Client: The target is the C1q domain of mouse complement C1q subcomponent subunit B.

Target sequence: GATQKVAFSALRTINSPLRPNQVIRFEKVITNANENYEPRNGKFTCKVPGLYYFTYHASSRGNLCVNLVRGRDRDSMQKVVTFCDYAQNTFQVTTGGVVLKLEQEEVVHLQATDKNSLLGIEGANSIFTGFLLFPDMDA

Starting minibinder: GEINIDFDYDDEITEEFMELLLNFIRENLEFARRRYLLYGGDPQAILYVNIMGELLVFPYDKRDPDDIDRILEAVRRYLRSR

Consultant: All structures and binding outcomes here are computed predictions, not measurements.

Client: How does F24E+R34L fare? Both sit in the binder's first helix, where F24 rests against target N15, S16 and P17, and R34 hydrogen-bonds to target N89.

Consultant: The pair is expected to hurt badly, so the starting design remains the template, the best design so far. The binder can no longer be placed reliably. Putting a charge where an aromatic ring covers a target loop is plausibly costly, but the effects of the two swaps cannot be separated.

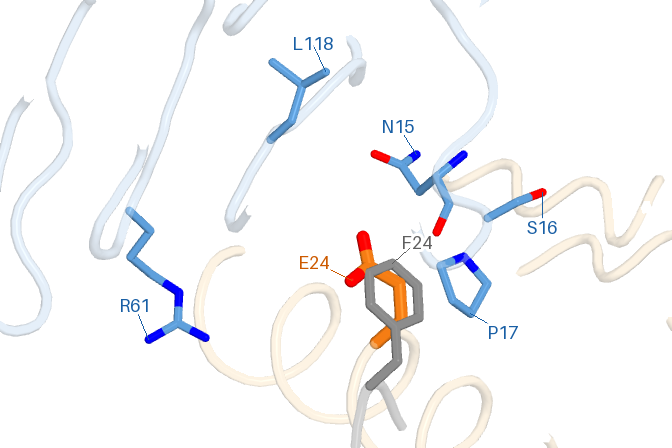
F24E is shown with the old side chain gray, the new one orange, and target N15, S16, P17, R61 and L118 blue. In every panel, a dashed line is a polar contact in that particular model; the text goes by what most predictions agree on, which may be fewer bonds.

Client: What about N4T+N28S? Binder N4, in the first strand, has a backbone hydrogen bond with target N15, and helix residue N28 also bonds to N15.

Consultant: This variant is also expected to hurt greatly. No dependable binding arrangement emerges. Serine may be too short to reach N15, though the strand swap could contribute.

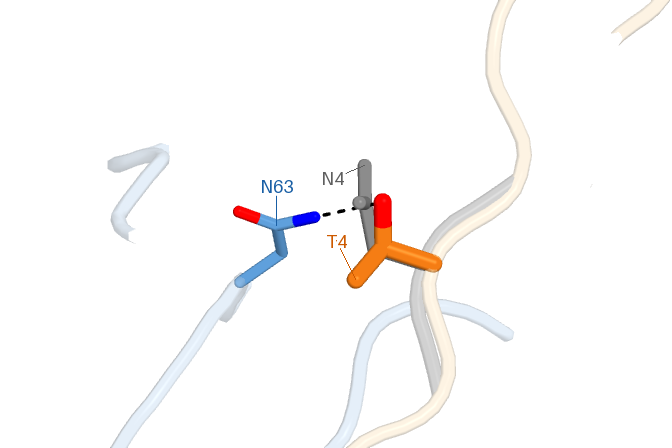
N4T is shown with target N63, the old binder overlaid on the new pose.

Client: And D6S+F7Y, in the first strand? Binder D6 makes backbone hydrogen bonds with target N15 and S16, while F7 only grazes S16.

Consultant: Together they are expected to help, and this variant becomes the template. S6 keeps the backbone bonds, and Y7 brushes target S16 and P17. Such similar contacts neither explain the gain nor show which swap supplies it.

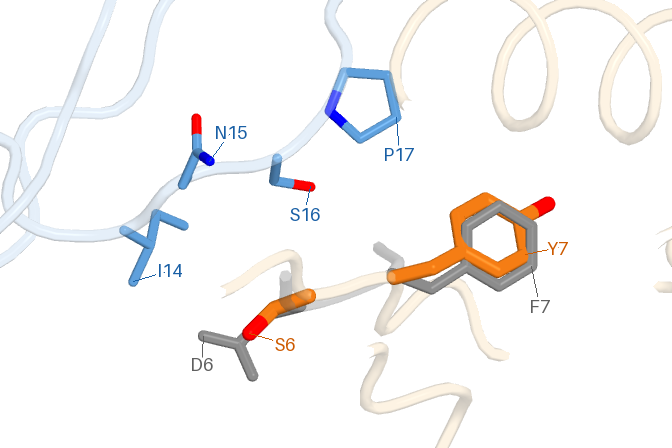
D6S+F7Y is shown beside target I14, N15, S16 and P17.

Client: What does E27D do? E27, on the binder's helix, forms a salt bridge with target R61.

Consultant: Little change is expected, and the template keeps E27. The shorter aspartate retains the bridge and lies against R61. Elsewhere, new hydrogen bonds to target S16 and R19 may be offset by losses, including binder R34's bond to target N89.

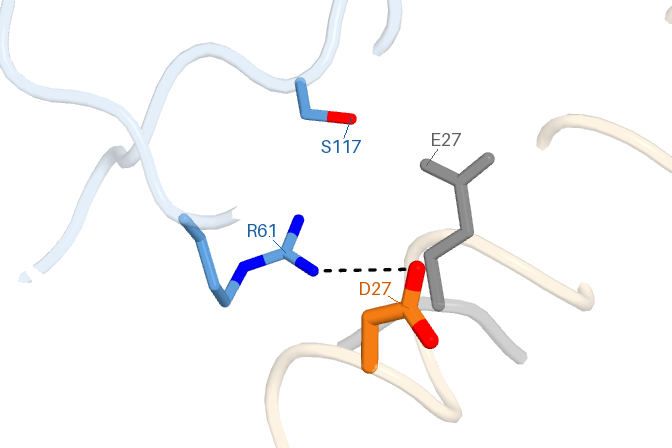
E27D is shown with target R61 and S117.

Client: How about R34Q? In the template, R34 leans on target N89 and hydrogen-bonds to it.

Consultant: That swap is expected to hurt, so it is dropped. Q34 bonds to the backbone of N89 and touches target F91. Farther away, binder D8 loses its salt bridge with target R25, and binder L20 leaves target P17 and R19. The cost may lie in this wider shift.

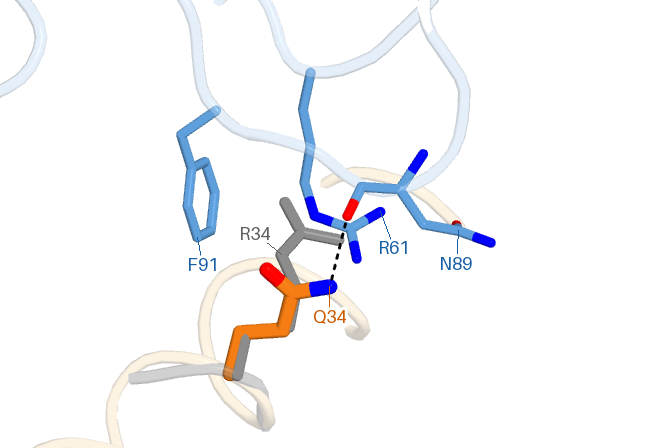
R34Q is shown with target R61, N89 and F91, the old binder overlaid on the new pose.

Client: And N28Q, lengthening the binder amide that bonds to target N15?

Consultant: It is expected to hurt, and N28 stays. Glutamine still bonds to N15 and also reaches target R61, but R61 loses its salt bridge with binder E27 and its contact with binder F24. The longer side chain seems to compete with its neighbours for that arginine.

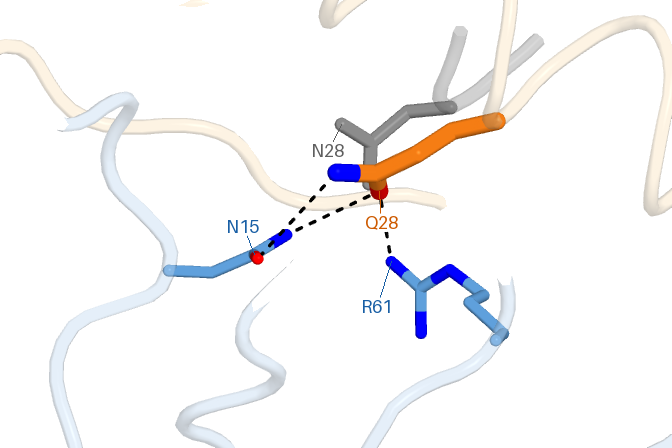
N28Q is shown with target N15 and R61.

Client: What about R34D, reversing the charge of the binder residue that meets target N89?

Consultant: The predicted result is about level, so the template is unchanged. D34 trades N89 for a salt bridge with target R61. Arginine therefore appears replaceable here, and the new charge pair may provide compensation that neutral glutamine cannot.

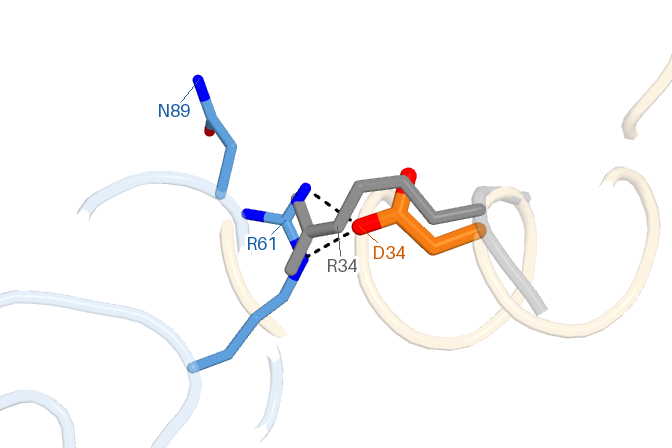
R34D is shown with target R61 and N89, the old binder overlaid on the new pose.

Client: How does L21M+N28T do? On the binder's helix, L21 touches target P17 and N28 bonds to target N15.

Consultant: It is expected to hurt severely and is set aside. The binder's placement becomes too uncertain to read contacts. Threonine is short, branched and less comfortable in helices, so it may miss N15, but methionine could share the blame.

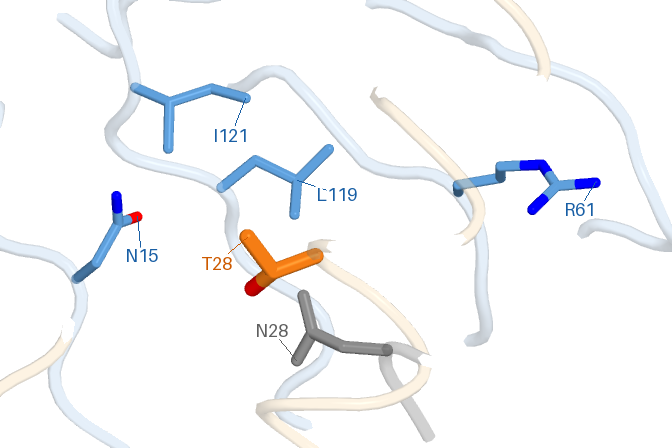
N28T is shown with target N15, R61, L119 and I121.

Client: And F24E+F31Y? Binder F24 now covers target N15, S16, P17 and R61. F31, farther along the helix, meets target R61, N89, T90 and F91.

Consultant: This pair is expected to hurt heavily, leaving the template as it is. Again there is no trustworthy pose. Both variants containing F24E behave this way, which casts suspicion on it, although neither tests it alone.

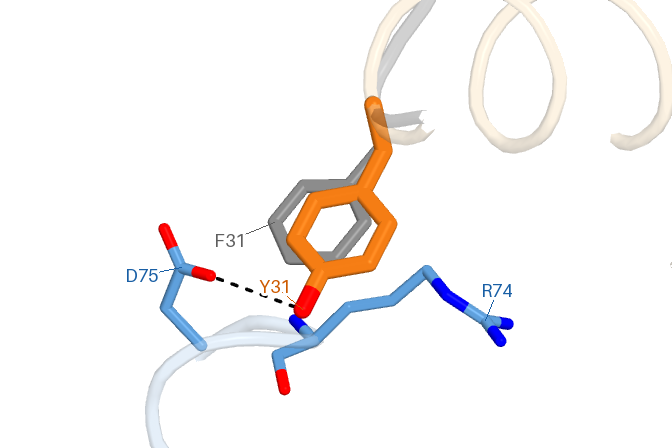
F31Y is shown with target R74 and D75, the old binder overlaid on the new pose.

Client: What about F17D? F17, early in the binder's helix, has only glancing contact with target R19.

Consultant: This swap is expected to help, and it joins the template. D17 forms a salt bridge with R19. The likely benefit is that an underused hydrophobic ring gives way to a charge that complements the arginine.

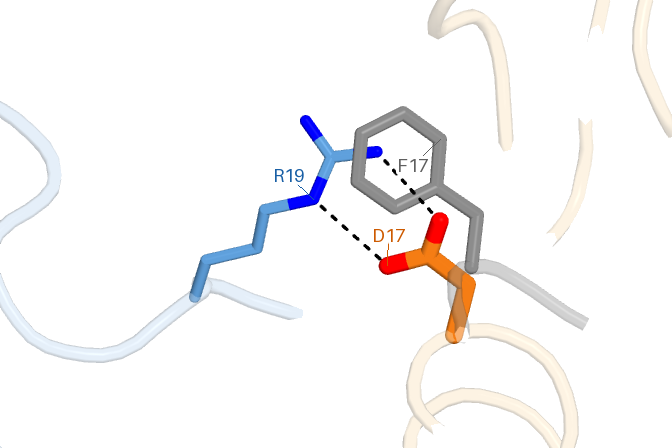
F17D is shown with target R19.

Client: How about Y7F+F31Y? Binder Y7 now lies against target P17 and hydrogen-bonds to R19, while binder F31 contacts target R61 and F91.

Consultant: No real difference is expected, and neither swap is kept. F7 holds P17 but lacks the hydroxyl for R19, while Y31 touches target R61 and I121. Tyrosine thus seems tolerable at 31, which points further toward F24E as the problem in F24E+F31Y.

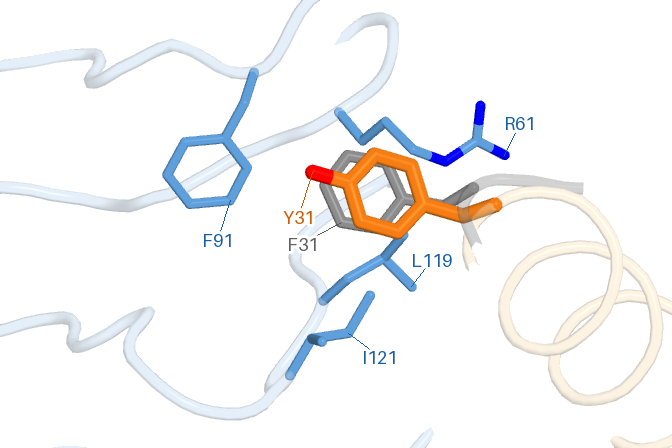
F31Y is shown with target R61, F91, L119 and I121.

Client: And Y7F alone, at that strand position touching target P17 and R19?

Consultant: It is expected to be roughly neutral, so Y7 remains. The ring still meets P17, and the bond to R19 disappears. The hydroxyl apparently contributes little in this template.

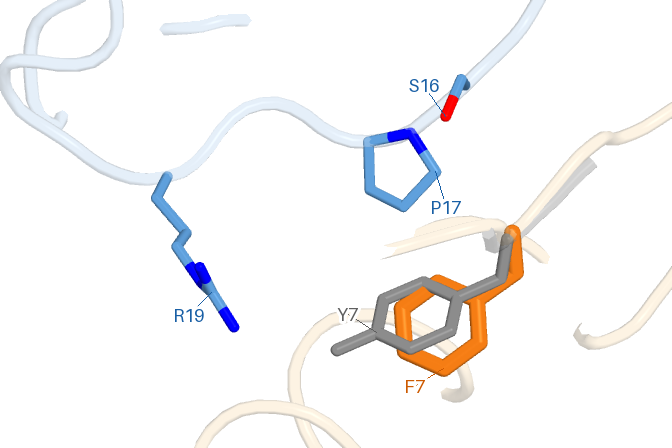
Y7F is shown with target S16, P17 and R19.

Client: What does N28Y do, putting a ring where the binder hydrogen-bonds to target N15?

Consultant: It is expected to hurt a great deal and is not carried forward. Tyrosine touches target N15, R61, L119 and I121, but the hydrogen bond is gone, and binder L20 loses target P17. Since glutamine keeps the bond and still fares worse, this site probably needs both asparagine's compact size and its polar group.

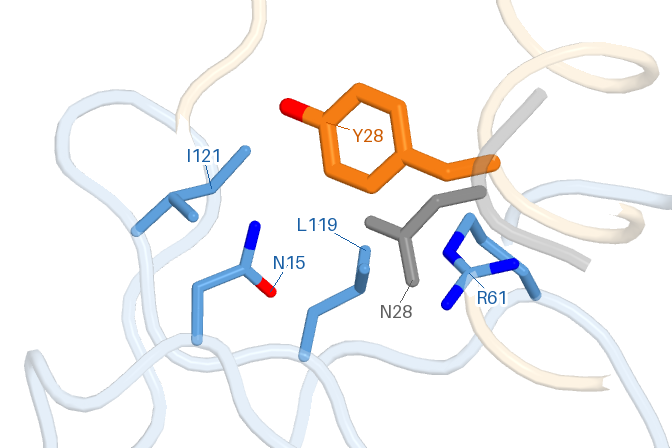
N28Y is shown with target N15, R61, L119 and I121.

Client: What about S6D, restoring the starting residue? Binder S6 makes backbone hydrogen bonds with target N15 and S16.

Consultant: The prediction is essentially unchanged, and S6 stays. D6 makes the same bonds, as might be expected of main-chain pairing. Neither half of D6S+F7Y matters much when undone singly here, so their earlier gain remains unassigned.

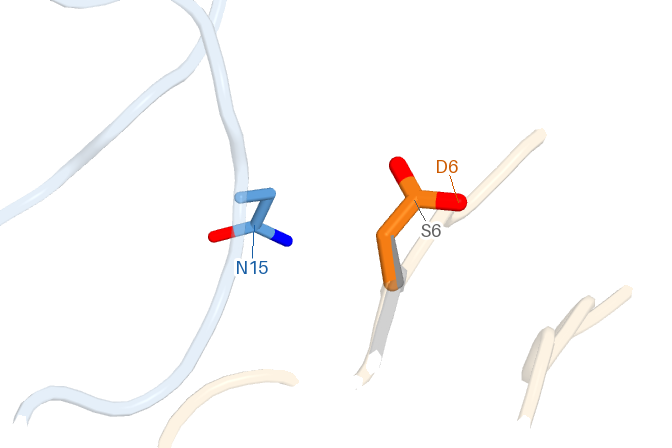
S6D is shown with target N15.

Client: How does E27D fare on the template carrying D17? Binder E27 still forms its salt bridge with target R61.

Consultant: Here it is expected to help slightly, and it enters the template. D27 keeps the bridge, nestles against R61 and hydrogen-bonds to target S117. That bond may supply the edge, but the swap is neutral on the earlier template, so the benefit looks small and dependent on context.

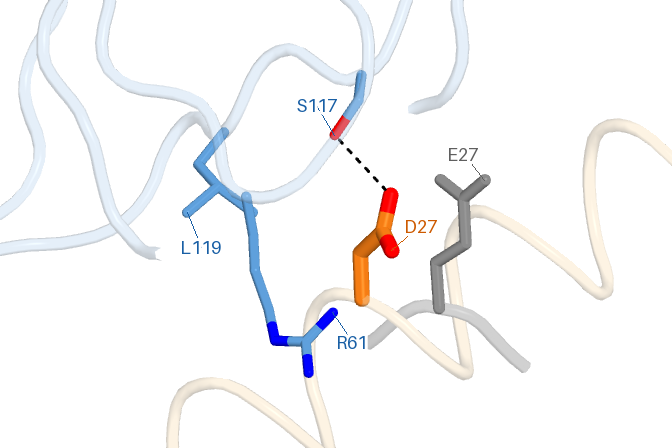
E27D is shown with target R61, S117 and L119.

Client: And S6D+Y39H? Binder S6 pairs with the backbone of target N15, while Y39, in the first helix, has no consistent target contact.

Consultant: The combination is expected to hurt, so the template stands. D6 keeps the pairing and adds a backbone bond with target S16, and H39 finds no steady partner. Binder Y7 and Y9 lose hydrogen bonds to target R19, and binder D8 loses its bond to S16. S6D alone is neutral on the previous template, so an indirect effect of Y39H is possible but unproven.

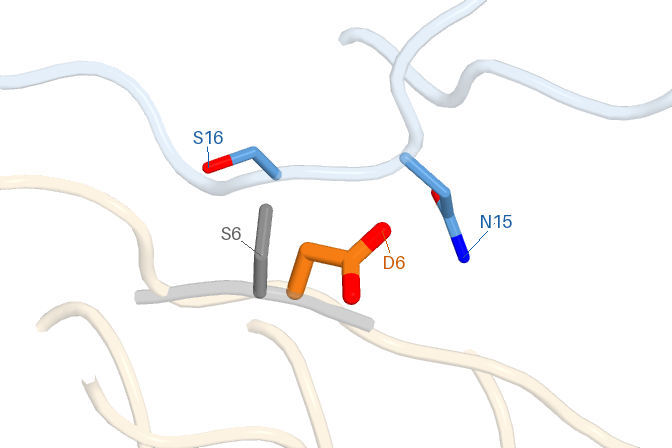
S6D is shown with target N15 and S16.

Client: Which design comes out best overall?

Consultant: The one carrying D6S+F7Y+F17D+E27D. Together these swaps are expected to help greatly relative to the start, and the predicted interface is moderately confident.

Its sequence: GEINISYDYDDEITEEDMELLLNFIRDNLEFARRRYLLYGGDPQAILYVNIMGELLVFPYDKRDPDDIDRILEAVRRYLRSR

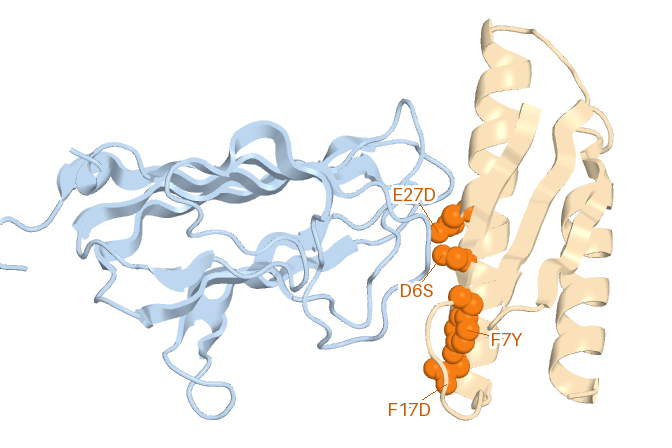
The whole final complex is shown with the target pale blue, the binder pale orange and the side chains that differ from the start as orange spheres.

Client: What does this target want from a binder?

Consultant: The predictions favor a binder that holds the target's N15 to R19 loop with both a strand and a helix. Binder positions 4 and 6 make backbone bonds with N15, and position 7 accepts either phenylalanine or tyrosine. On the helix, hydrophobic L20 and F24 cover target P17, while N28 bonds to N15 and outperforms every variant that replaces it. An aromatic ring at binder position 31 meets the patch formed by target F91, L119, I121 and A124.

Around that centre, the predictions favor acids facing the target's arginines: binder D11 and D17 for R19, and binder D27 and E30 for R61. D17 has the clearest support from a single swap. They disfavor larger residues at binder position 28 and glutamine at 34. Less certainly, because the evidence comes from paired swaps, they also disfavor serine or threonine at 28 and glutamate in place of the ring at 24.